# Tuning an antibody against a Bacteroidia protein tyrosine phosphatase

The target was a protein tyrosine phosphatase from Bacteroidia: MKILILCTGGNSCRSLMAETFLQQKDQTLEVFSAGINPDEQTDPMAIKVMDEIGIDIRNKKPKSFSMFEGMTVDYLITLCDGTKDKLPAVNILYNHKIHLGFSDPRKGACSEPENIEIYREIRDEIKNELDYFYNRILVREFVRS

The starting antibody Fv, numbered sequentially along each chain: VH: EVQLQESGPSLVKPSQTLSLTCSVTGDSIRSGSWSWIRKFPGNKLEYMGYIKARGRTYYHPSLKSRISITRDTSKNQYYLQLNSVTTEDTATYYCASSRGDVWGAGTTVTVSS VL: DIVLTQSPATLSVTPGDSVSLSCRASQSVDEQLHWYQQKSHESPRLLIKYASFLFSGIPSRFSGSGSGTDFTLSINSVETEDFGMYFCQQSDSDPTTFGGGTKLEIK

Modelled complex:
Amino acid sequence: MKILILCTGGNSCRSLMAETFLQQKDQTLEVFSAGINPDEQTDPMAIKVMDEIGIDIRNKKPKSFSMFEGMTVDYLITLCDGTKDKLPAVNILYNHKIHLGFSDPRKGACSEPENIEIYREIRDEIKNELDYFYNRILVREFVRS
Amino acid sequence: EVQLQESGPSLVKPSQTLSLTCSVTGDSIRSGSWSWIRKFPGNKLEYMGYIKARGRTYYHPSLKSRISITRDTSKNQYYLQLNSVTTEDTATYYCASSRGDVWGAGTTVTVSS
Amino acid sequence: DIVLTQSPATLSVTPGDSVSLSCRASQSVDEQLHWYQQKSHESPRLLIKYASFLFSGIPSRFSGSGSGTDFTLSINSVETEDFGMYFCQQSDSDPTTFGGGTKLEIK
Repeated sequence: MKILILCTGGNSCRSLMAETFLQQKDQTLEVFSAGINPDEQTDPMAIKVMDEIGIDIRNKKPKSFSMFEGMTVDYLITLCDGTKDKLPAVNILYNHKIHLGFSDPRKGACSEPENIEIYREIRDEIKNELDYFYNRILVREFVRS
Repeated sequence: EVQLQESGPSLVKPSQTLSLTCSVTGDSIRSGSWSWIRKFPGNKLEYMGYIKARGRTYYHPSLKSRISITRDTSKNQYYLQLNSVTTEDTATYYCASSRGDVWGAGTTVTVSS
Repeated sequence: DIVLTQSPATLSVTPGDSVSLSCRASQSVDEQLHWYQQKSHESPRLLIKYASFLFSGIPSRFSGSGSGTDFTLSINSVETEDFGMYFCQQSDSDPTTFGGGTKLEIK
């Protein structure tokens, strides 16, 4: 099962956290993440707050969505900052497109790099959403299929 | 097993404040997002708002001036207050997990003089 | 606000019939559409999440399809326990909204 987690931003924070949480739930999944405008490096504060819960993402690197163009995935998961944030059209084929995230853009974005409490909130909310998605959607569909 | 139960008055007079309690068992209200939804006579459902795991709230714009959703984590309860009610607020009120997978039994509130 | 229009308002059927209930959104909601059942004197029950994912404990005779603006809930071989109200809900845009419902009743 191939899952691509796509964000409008740099793939240095939220989508890297989401990839990591989902991949840890089930090692049989092929979980990828990408951004529309990839950053040069993983966000240092994202690394710090993931380390606080015993997860090392230092080796994760931001990736462009273009690496996945023409690929077929079972799930395309978007971490939109809110209902007003829309991804551009991308040439990625998918069976399902699911939006996971918040309606508050400030809460759904790692745009305040010096505010560690916002990073912790984003970390915890992403973990909760991916735990729900895995436990309630993926596992149940896998058993039914 | 998570369970939700609404409690509060069944009759409220116009211009008063409607206050409801949702008691949550089987999970901490700190671990999820919790909603208030109401069903009017005629089967119209309205999503009133929610309170997130960390205590922040969202309110339907049409209710924003009169609604408050709060919680008490020590009691594992969250609350609805709706100010300045009219007969148009007569409805069955539900508390629910914001994902929609668990609902309370509902409580019918009539606004009448 | 996104308006969800459900049709028909009432559907009268005999147990064993197969039925389809429609939900149309006023603008695209992608797959962010969910289906609920509410029987008399009960609270709503989640049936389908994200247009097509059958929720835990829901019988396999229920299925959902659609994306964007047009969605269908299908019940293959209606049972007597299936009579009641059916609501769609979108979670794409705030405020979250519900459809007006379809009443499934015995003929």

All structures and binding effects here were computed, so experiments might tell a different story.

## Trial 1: Heavy R54A

My read on the prediction for heavy R54A: probably a gain in affinity. In CDR-H2, heavy Arg54 had formed a salt bridge with target Asp124 but sat near positively charged target Arg123. Alanine packed against target Ile118 and hydrogen-bonded through its backbone to target Glu121.

Relief of repulsion may have helped, though the whole pose also shifted, bringing heavy Lys52 into a hydrogen bond with the target's Gly101 backbone. This design became the template for further swaps.

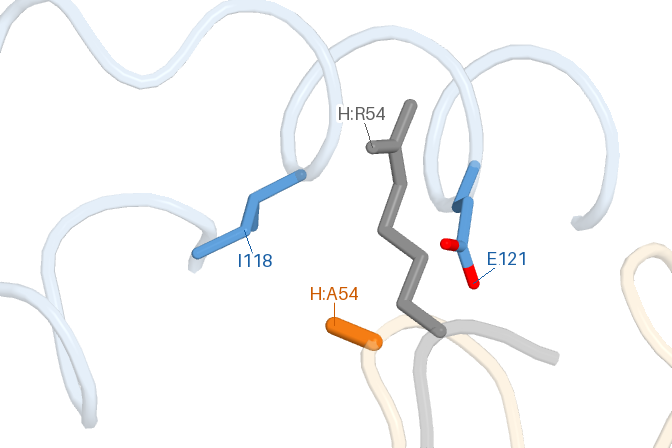
Heavy R54A near target Ile118 and Glu121 (blue), with the old side chain (gray) overlaid on the new pose and the new one in orange. Dashes in these pictures mark polar contacts in a single prediction; a bond that most other predictions lack is treated as absent in the text.

## Trial 2: Heavy K52R + heavy R56F + light S91D

Against the target, heavy K52R + heavy R56F + light S91D made for a better predicted binder. In CDR-H2, heavy Arg52 kept lysine's bond to target Gly101 and its salt bridge with target Glu125. Heavy Phe56 traded hydrogen bonds to the target backbone for packing against target Lys107 and Ile122. Light position 91, in CDR-L3, made no stable contact either way. No single swap could take the credit, and all three entered the template.

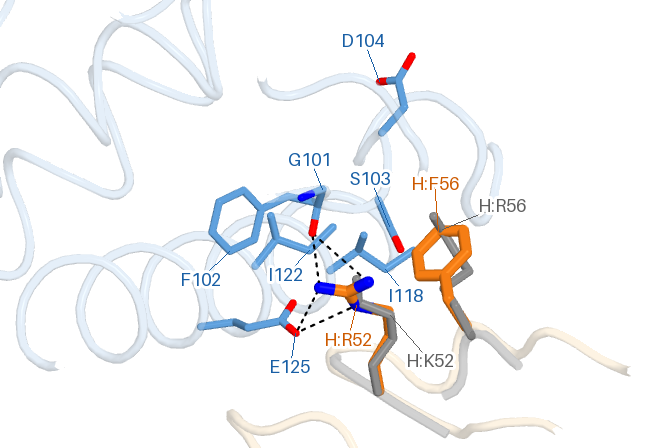
Heavy R56F and K52R beside target Gly101, Ser103, Ile122 and Glu125.

## Trial 3: Heavy R52Y

A note on heavy R52Y: it sharply weakened predicted affinity. Tyrosine lost the links to target Gly101 and Glu125 and only grazed the surface. A neutral ring apparently could not replace a long, positive side chain beside that glutamate.

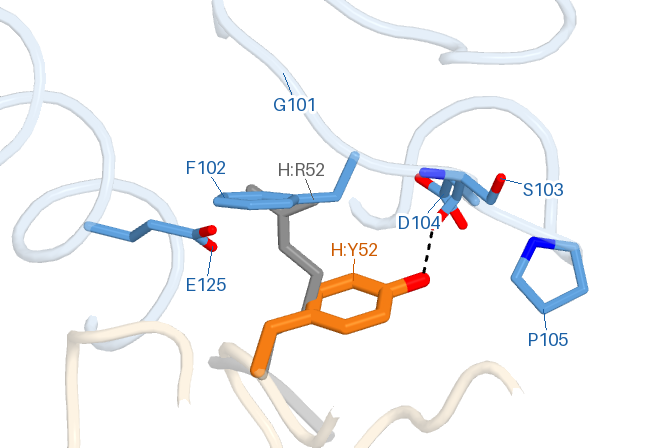
Heavy R52Y near target Gly101, Phe102 and Glu125.

## Trial 4: Heavy A53R + light E31L + light L54Q

Compared with the template, heavy A53R + light E31L + light L54Q was predicted to bind far worse. Heavy Arg53 gained a salt bridge with target Glu125 but approached target Arg14, and neighboring heavy Arg52 lost its hydrogen bond. In CDR-L1, light Leu31 gave up glutamate's hydrogen bonds to target His96 and Lys97. Light Gln54, in CDR-L2, still bonded to target Arg140. Crowding, repulsion and lost polar contacts were all plausible causes.

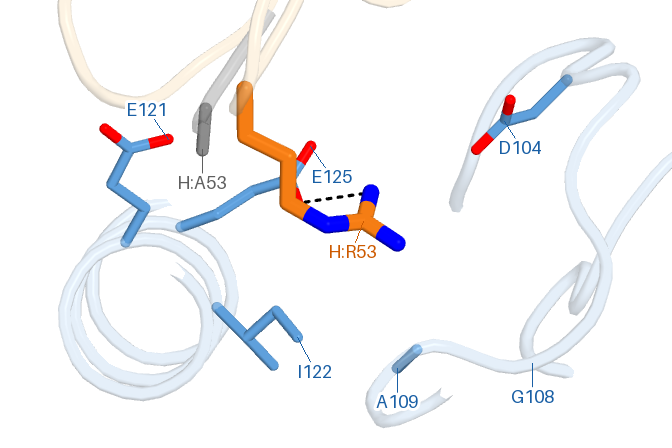
Heavy A53R beside target Glu121, Ile122 and Glu125.

## Trial 5: Heavy F56R + light Q32N + light D92F

The modelled outcome of heavy F56R + light Q32N + light D92F was essentially no change in binding. Heavy Arg56 regained bonds to the backbone of target Asp104 and Lys107 but lost some packing. Light Asn32 preserved glutamine's contacts with target His99, while light Phe92 in CDR-L3 engaged target Lys84 and His99. The trades may have balanced, and the template stayed.

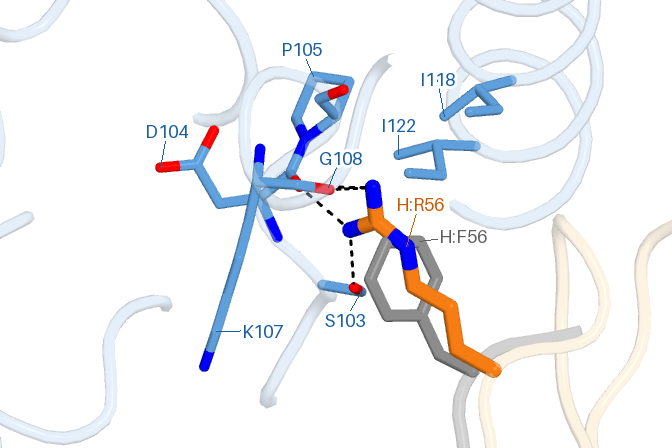
Heavy F56R near target Ser103, Asp104, Lys107 and Ile122.

## Trial 6: Heavy R52I

The heavy R52I variant's predicted affinity decreased. Isoleucine rested against target Phe102 and Asp104 but could not reproduce arginine's hydrogen bond or salt bridge. As with tyrosine, losing those polar links was the likely cost.

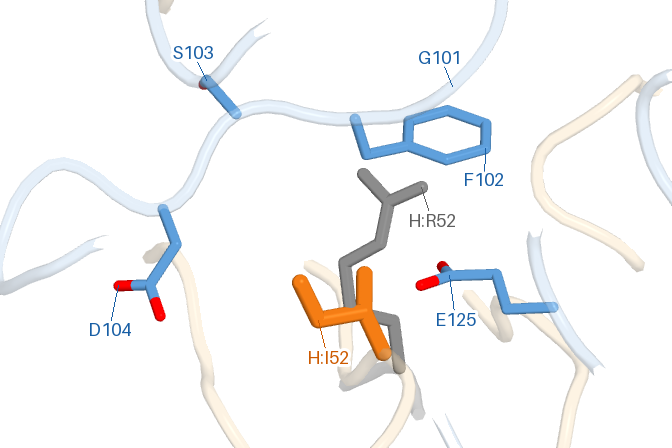
Heavy R52I beside target Phe102, Asp104 and Glu125.

## Trial 7: Heavy S31Q + light S28D + light Y50H

I read the prediction for heavy S31Q + light S28D + light Y50H as a probable loss in affinity. In CDR-H1, heavy Gln31 stayed against target Asp124 but lost the backbone hydrogen bond to target Asn128. Light position 28 remained off the interface. In CDR-L2, light His50 still met target Ile98 and Ile137, though a smaller, more polar ring may have suited these greasy residues less well.

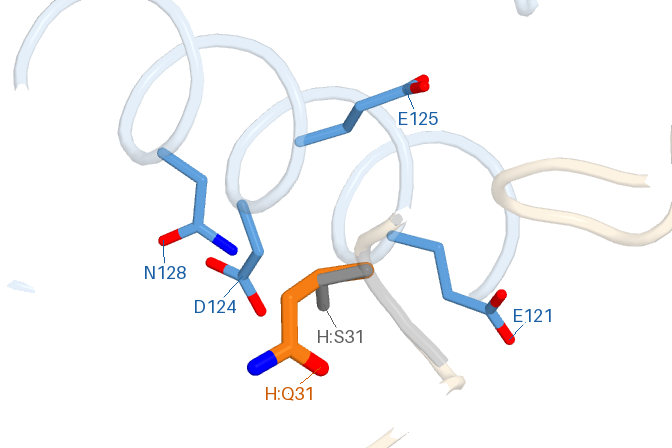
Heavy S31Q near target Asp124 and Asn128.

## Trial 8: Light Q32N

Light Q32N alone made for a practically unchanged binder in the model. The shorter CDR-L1 amide still packed against target His99 and bonded to its backbone, suggesting that either length would serve. The template kept glutamine.

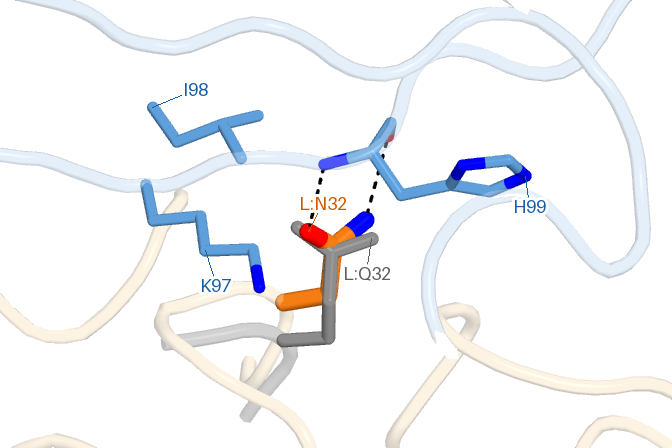
Light Q32N alongside target Lys97, Ile98 and His99.

## Trial 9: Light D92F

As for light D92F, it left predicted affinity about where it was. Aspartate had only brushed target Thr83 and Lys84, whereas phenylalanine leaned on that lysine without evident benefit. With both light swaps from trial 5 neutral alone, heavy F56R was probably near neutral too.

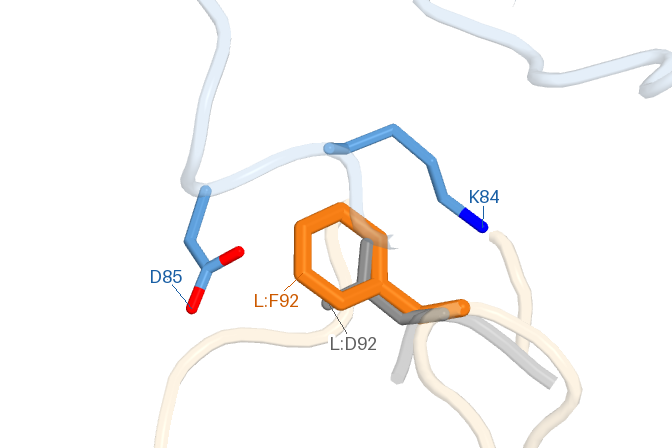
Light D92F beside target Lys84 and Asp85.

## Trial 10: Heavy S31H + heavy R99L + light D94Q

Set against the template, heavy S31H + heavy R99L + light D94Q was judged worse in computed binding. Heavy His31 retained serine's contacts, and light position 94 stayed peripheral. In CDR-H3, heavy Leu99 still touched target Tyr132 but lost arginine's salt bridge with target Glu129 and its bond to the target's Asn128 backbone. That looked the likeliest cause, although the swap was never tested alone.

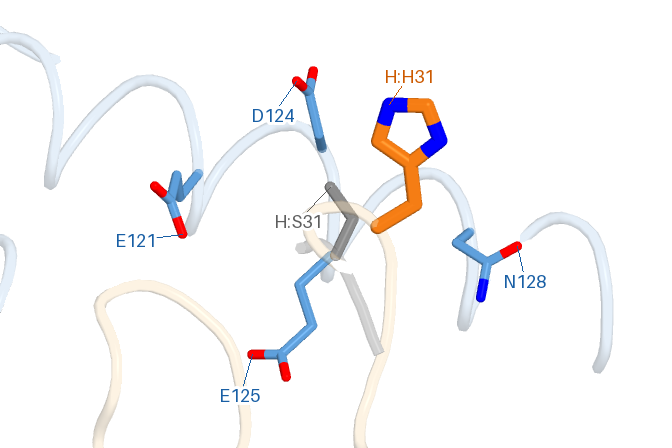
Heavy S31H near target Asp124, Glu125 and Asn128.

## Trial 11: Light F55H

For target engagement, the predicted outcome of light F55H was no real change. This CDR-L2 position exchanged packing against target Arg136 for packing and a hydrogen bond with target Tyr132. The trade seemed even, and the template kept phenylalanine.

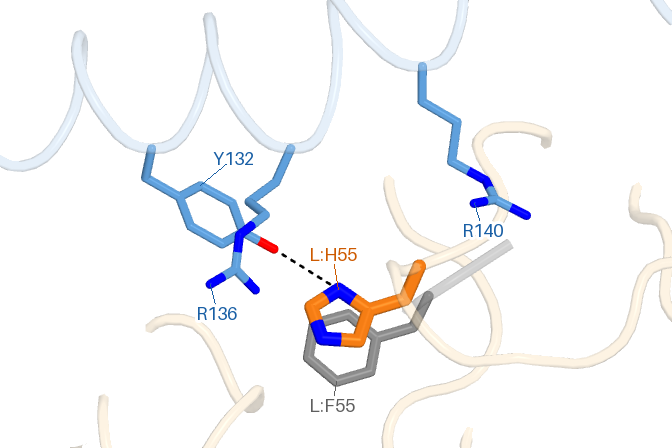
Light F55H beside target Tyr132, Arg136 and Arg140.

## Trial 12: Light Q32Y + light F55D + light S93K

With light Q32Y + light F55D + light S93K, modelled affinity fell. Light Tyr32 spread across target Asp85 and Lys97 through His99, light Asp55 formed a salt bridge with target Arg136, and light Lys93 hardly reached the target.

However, light Glu31 lost its hold on target His96 and Lys97, and light Asp92 ended up near negatively charged target Asp85. The bulky tyrosine may have gained contacts at its neighbors' expense.

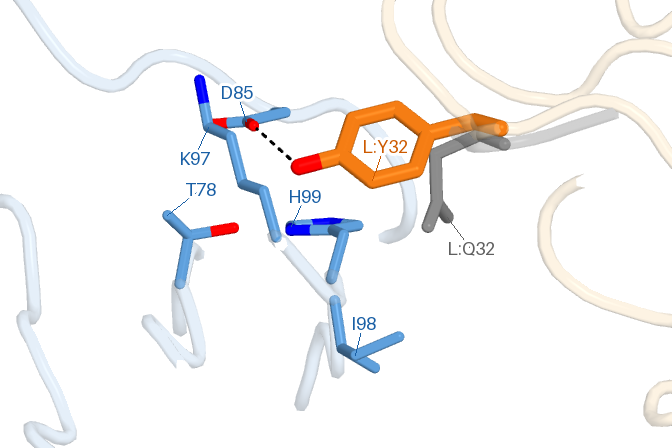
Light Q32Y near target Asp85, Lys97, Ile98 and His99.

## Trial 13: Heavy S98T

My read on heavy S98T: probably no real difference in predicted affinity. Neither side chain made a lasting target contact at this CDR-H3 position, so the added methyl group presumably had little to act on.

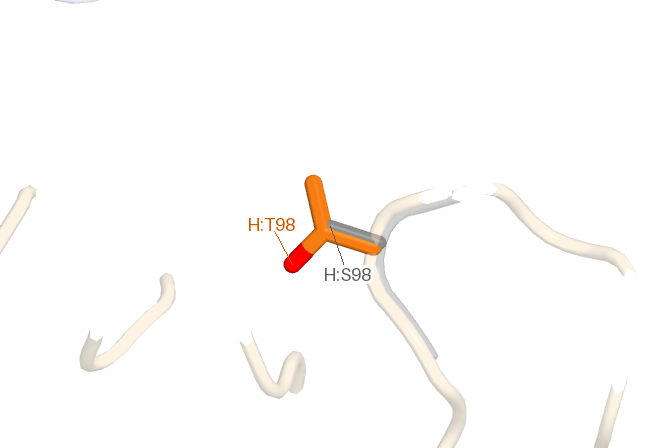
Heavy S98T, with no target residue close enough to draw.

## Trial 14: Heavy S31A

Heavy S31A made for a roughly equivalent predicted binder. Alanine kept the packing against target Asp124 and the backbone hydrogen bond to target Asn128, implying that serine's hydroxyl was dispensable.

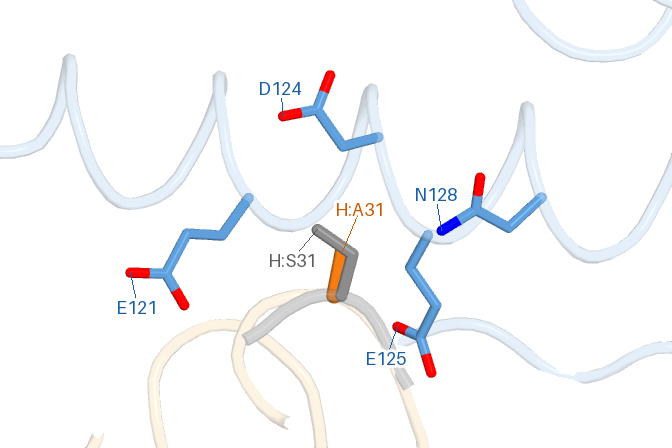
Heavy S31A beside target Asp124 and Asn128.

## Trial 15: Light Y50S + light L54Y + light S56T

A note on light Y50S + light L54Y + light S56T: together they weakened predicted affinity. Light Ser50 lost tyrosine's contacts with target Ile98 and Ile137. Further along CDR-L2, light Tyr54 reached target Arg144 and light Thr56 bonded to target Arg140. These additions may have been poor compensation for uncovering a hydrophobic patch.

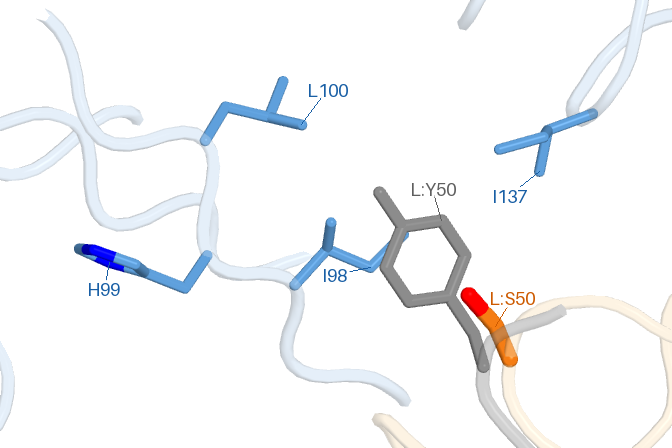
Light Y50S near target Ile98 and Ile137.

## Trial 16: Light Y50T + light F53R + light D94S

Measured against the template in the model, light Y50T + light F53R + light D94S was predicted to bind far worse. Light Thr50 reached target Ile98 but no longer Ile137. Light Arg53 replaced broad aromatic packing with a hydrogen bond to target Tyr75 and a salt bridge with target Glu141, while approaching like-charged target Arg144. Light Ser94 stayed marginal.

Stripping both rings from the patch probably hurt, and heavy CDR-H2 contacts slipped as well.

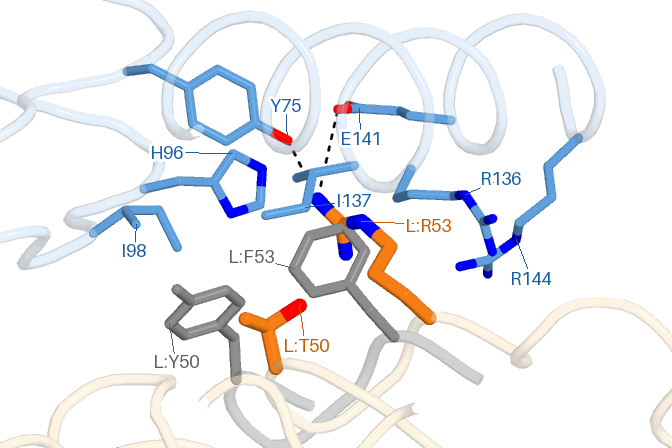
Light F53R and Y50T among target Tyr75, Ile98, Ile137, Glu141 and Arg144.

## Trial 17: Light S28N

The computed outcome of light S28N was no appreciable change in binding. Neither serine nor asparagine consistently touched the target from this CDR-L1 position, and the template stood.

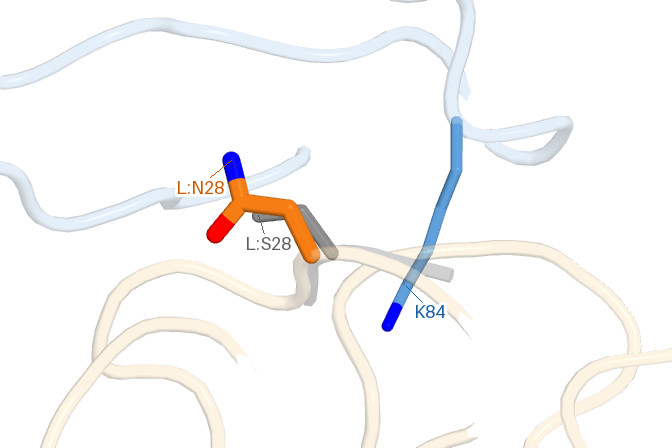
Light S28N with target Lys84.

## The resulting design

The best design came from trial 2 and carried heavy K52R + heavy R54A + heavy R56F + light S91D. It was predicted to bind far better than the start, with a confidently modelled interface.

Its sequence: VH: EVQLQESGPSLVKPSQTLSLTCSVTGDSIRSGSWSWIRKFPGNKLEYMGYIRAAGFTYYHPSLKSRISITRDTSKNQYYLQLNSVTTEDTATYYCASSRGDVWGAGTTVTVSS VL: DIVLTQSPATLSVTPGDSVSLSCRASQSVDEQLHWYQQKSHESPRLLIKYASFLFSGIPSRFSGSGSGTDFTLSINSVETEDFGMYFCQQDDSDPTTFGGGTKLEIK

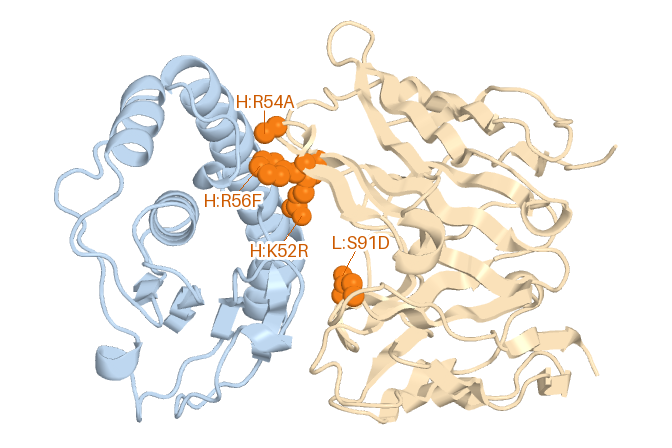
The final complex, with the target pale blue, the binder pale orange and side chains changed from the start as orange spheres.

## What this target wants from a binder

Along the target's acidic helix, the predictions favored well-placed positive charges. Heavy Arg30 and framework Arg71 paired with target Glu121, heavy Arg52 with target Glu125, and heavy Arg99 with target Glu129. The evidence was clearest at heavy position 52, where both uncharged replacements lowered predicted affinity. Alanine was favored over arginine at heavy position 54, and less certainly at 53, possibly because target arginines lay nearby.

On the light chain, the predictions favored aromatic Tyr50 and Phe53 over the patch around target Ile98 and Ile137. They also favored light Glu31 and an amide at light position 32 along the target strand from His96 to His99. These preferences rested mostly on combined swaps. Heavy position 31 tolerated alanine, while light positions 28, 55 and 92 and heavy position 98 each accepted a swap without gain.

By these predictions, the things to avoid were removing the heavy chain's key salt bridges, shrinking the rings over the hydrophobic patch, placing like charges together and adding bulk that could disturb a neighbor's hydrogen bonds.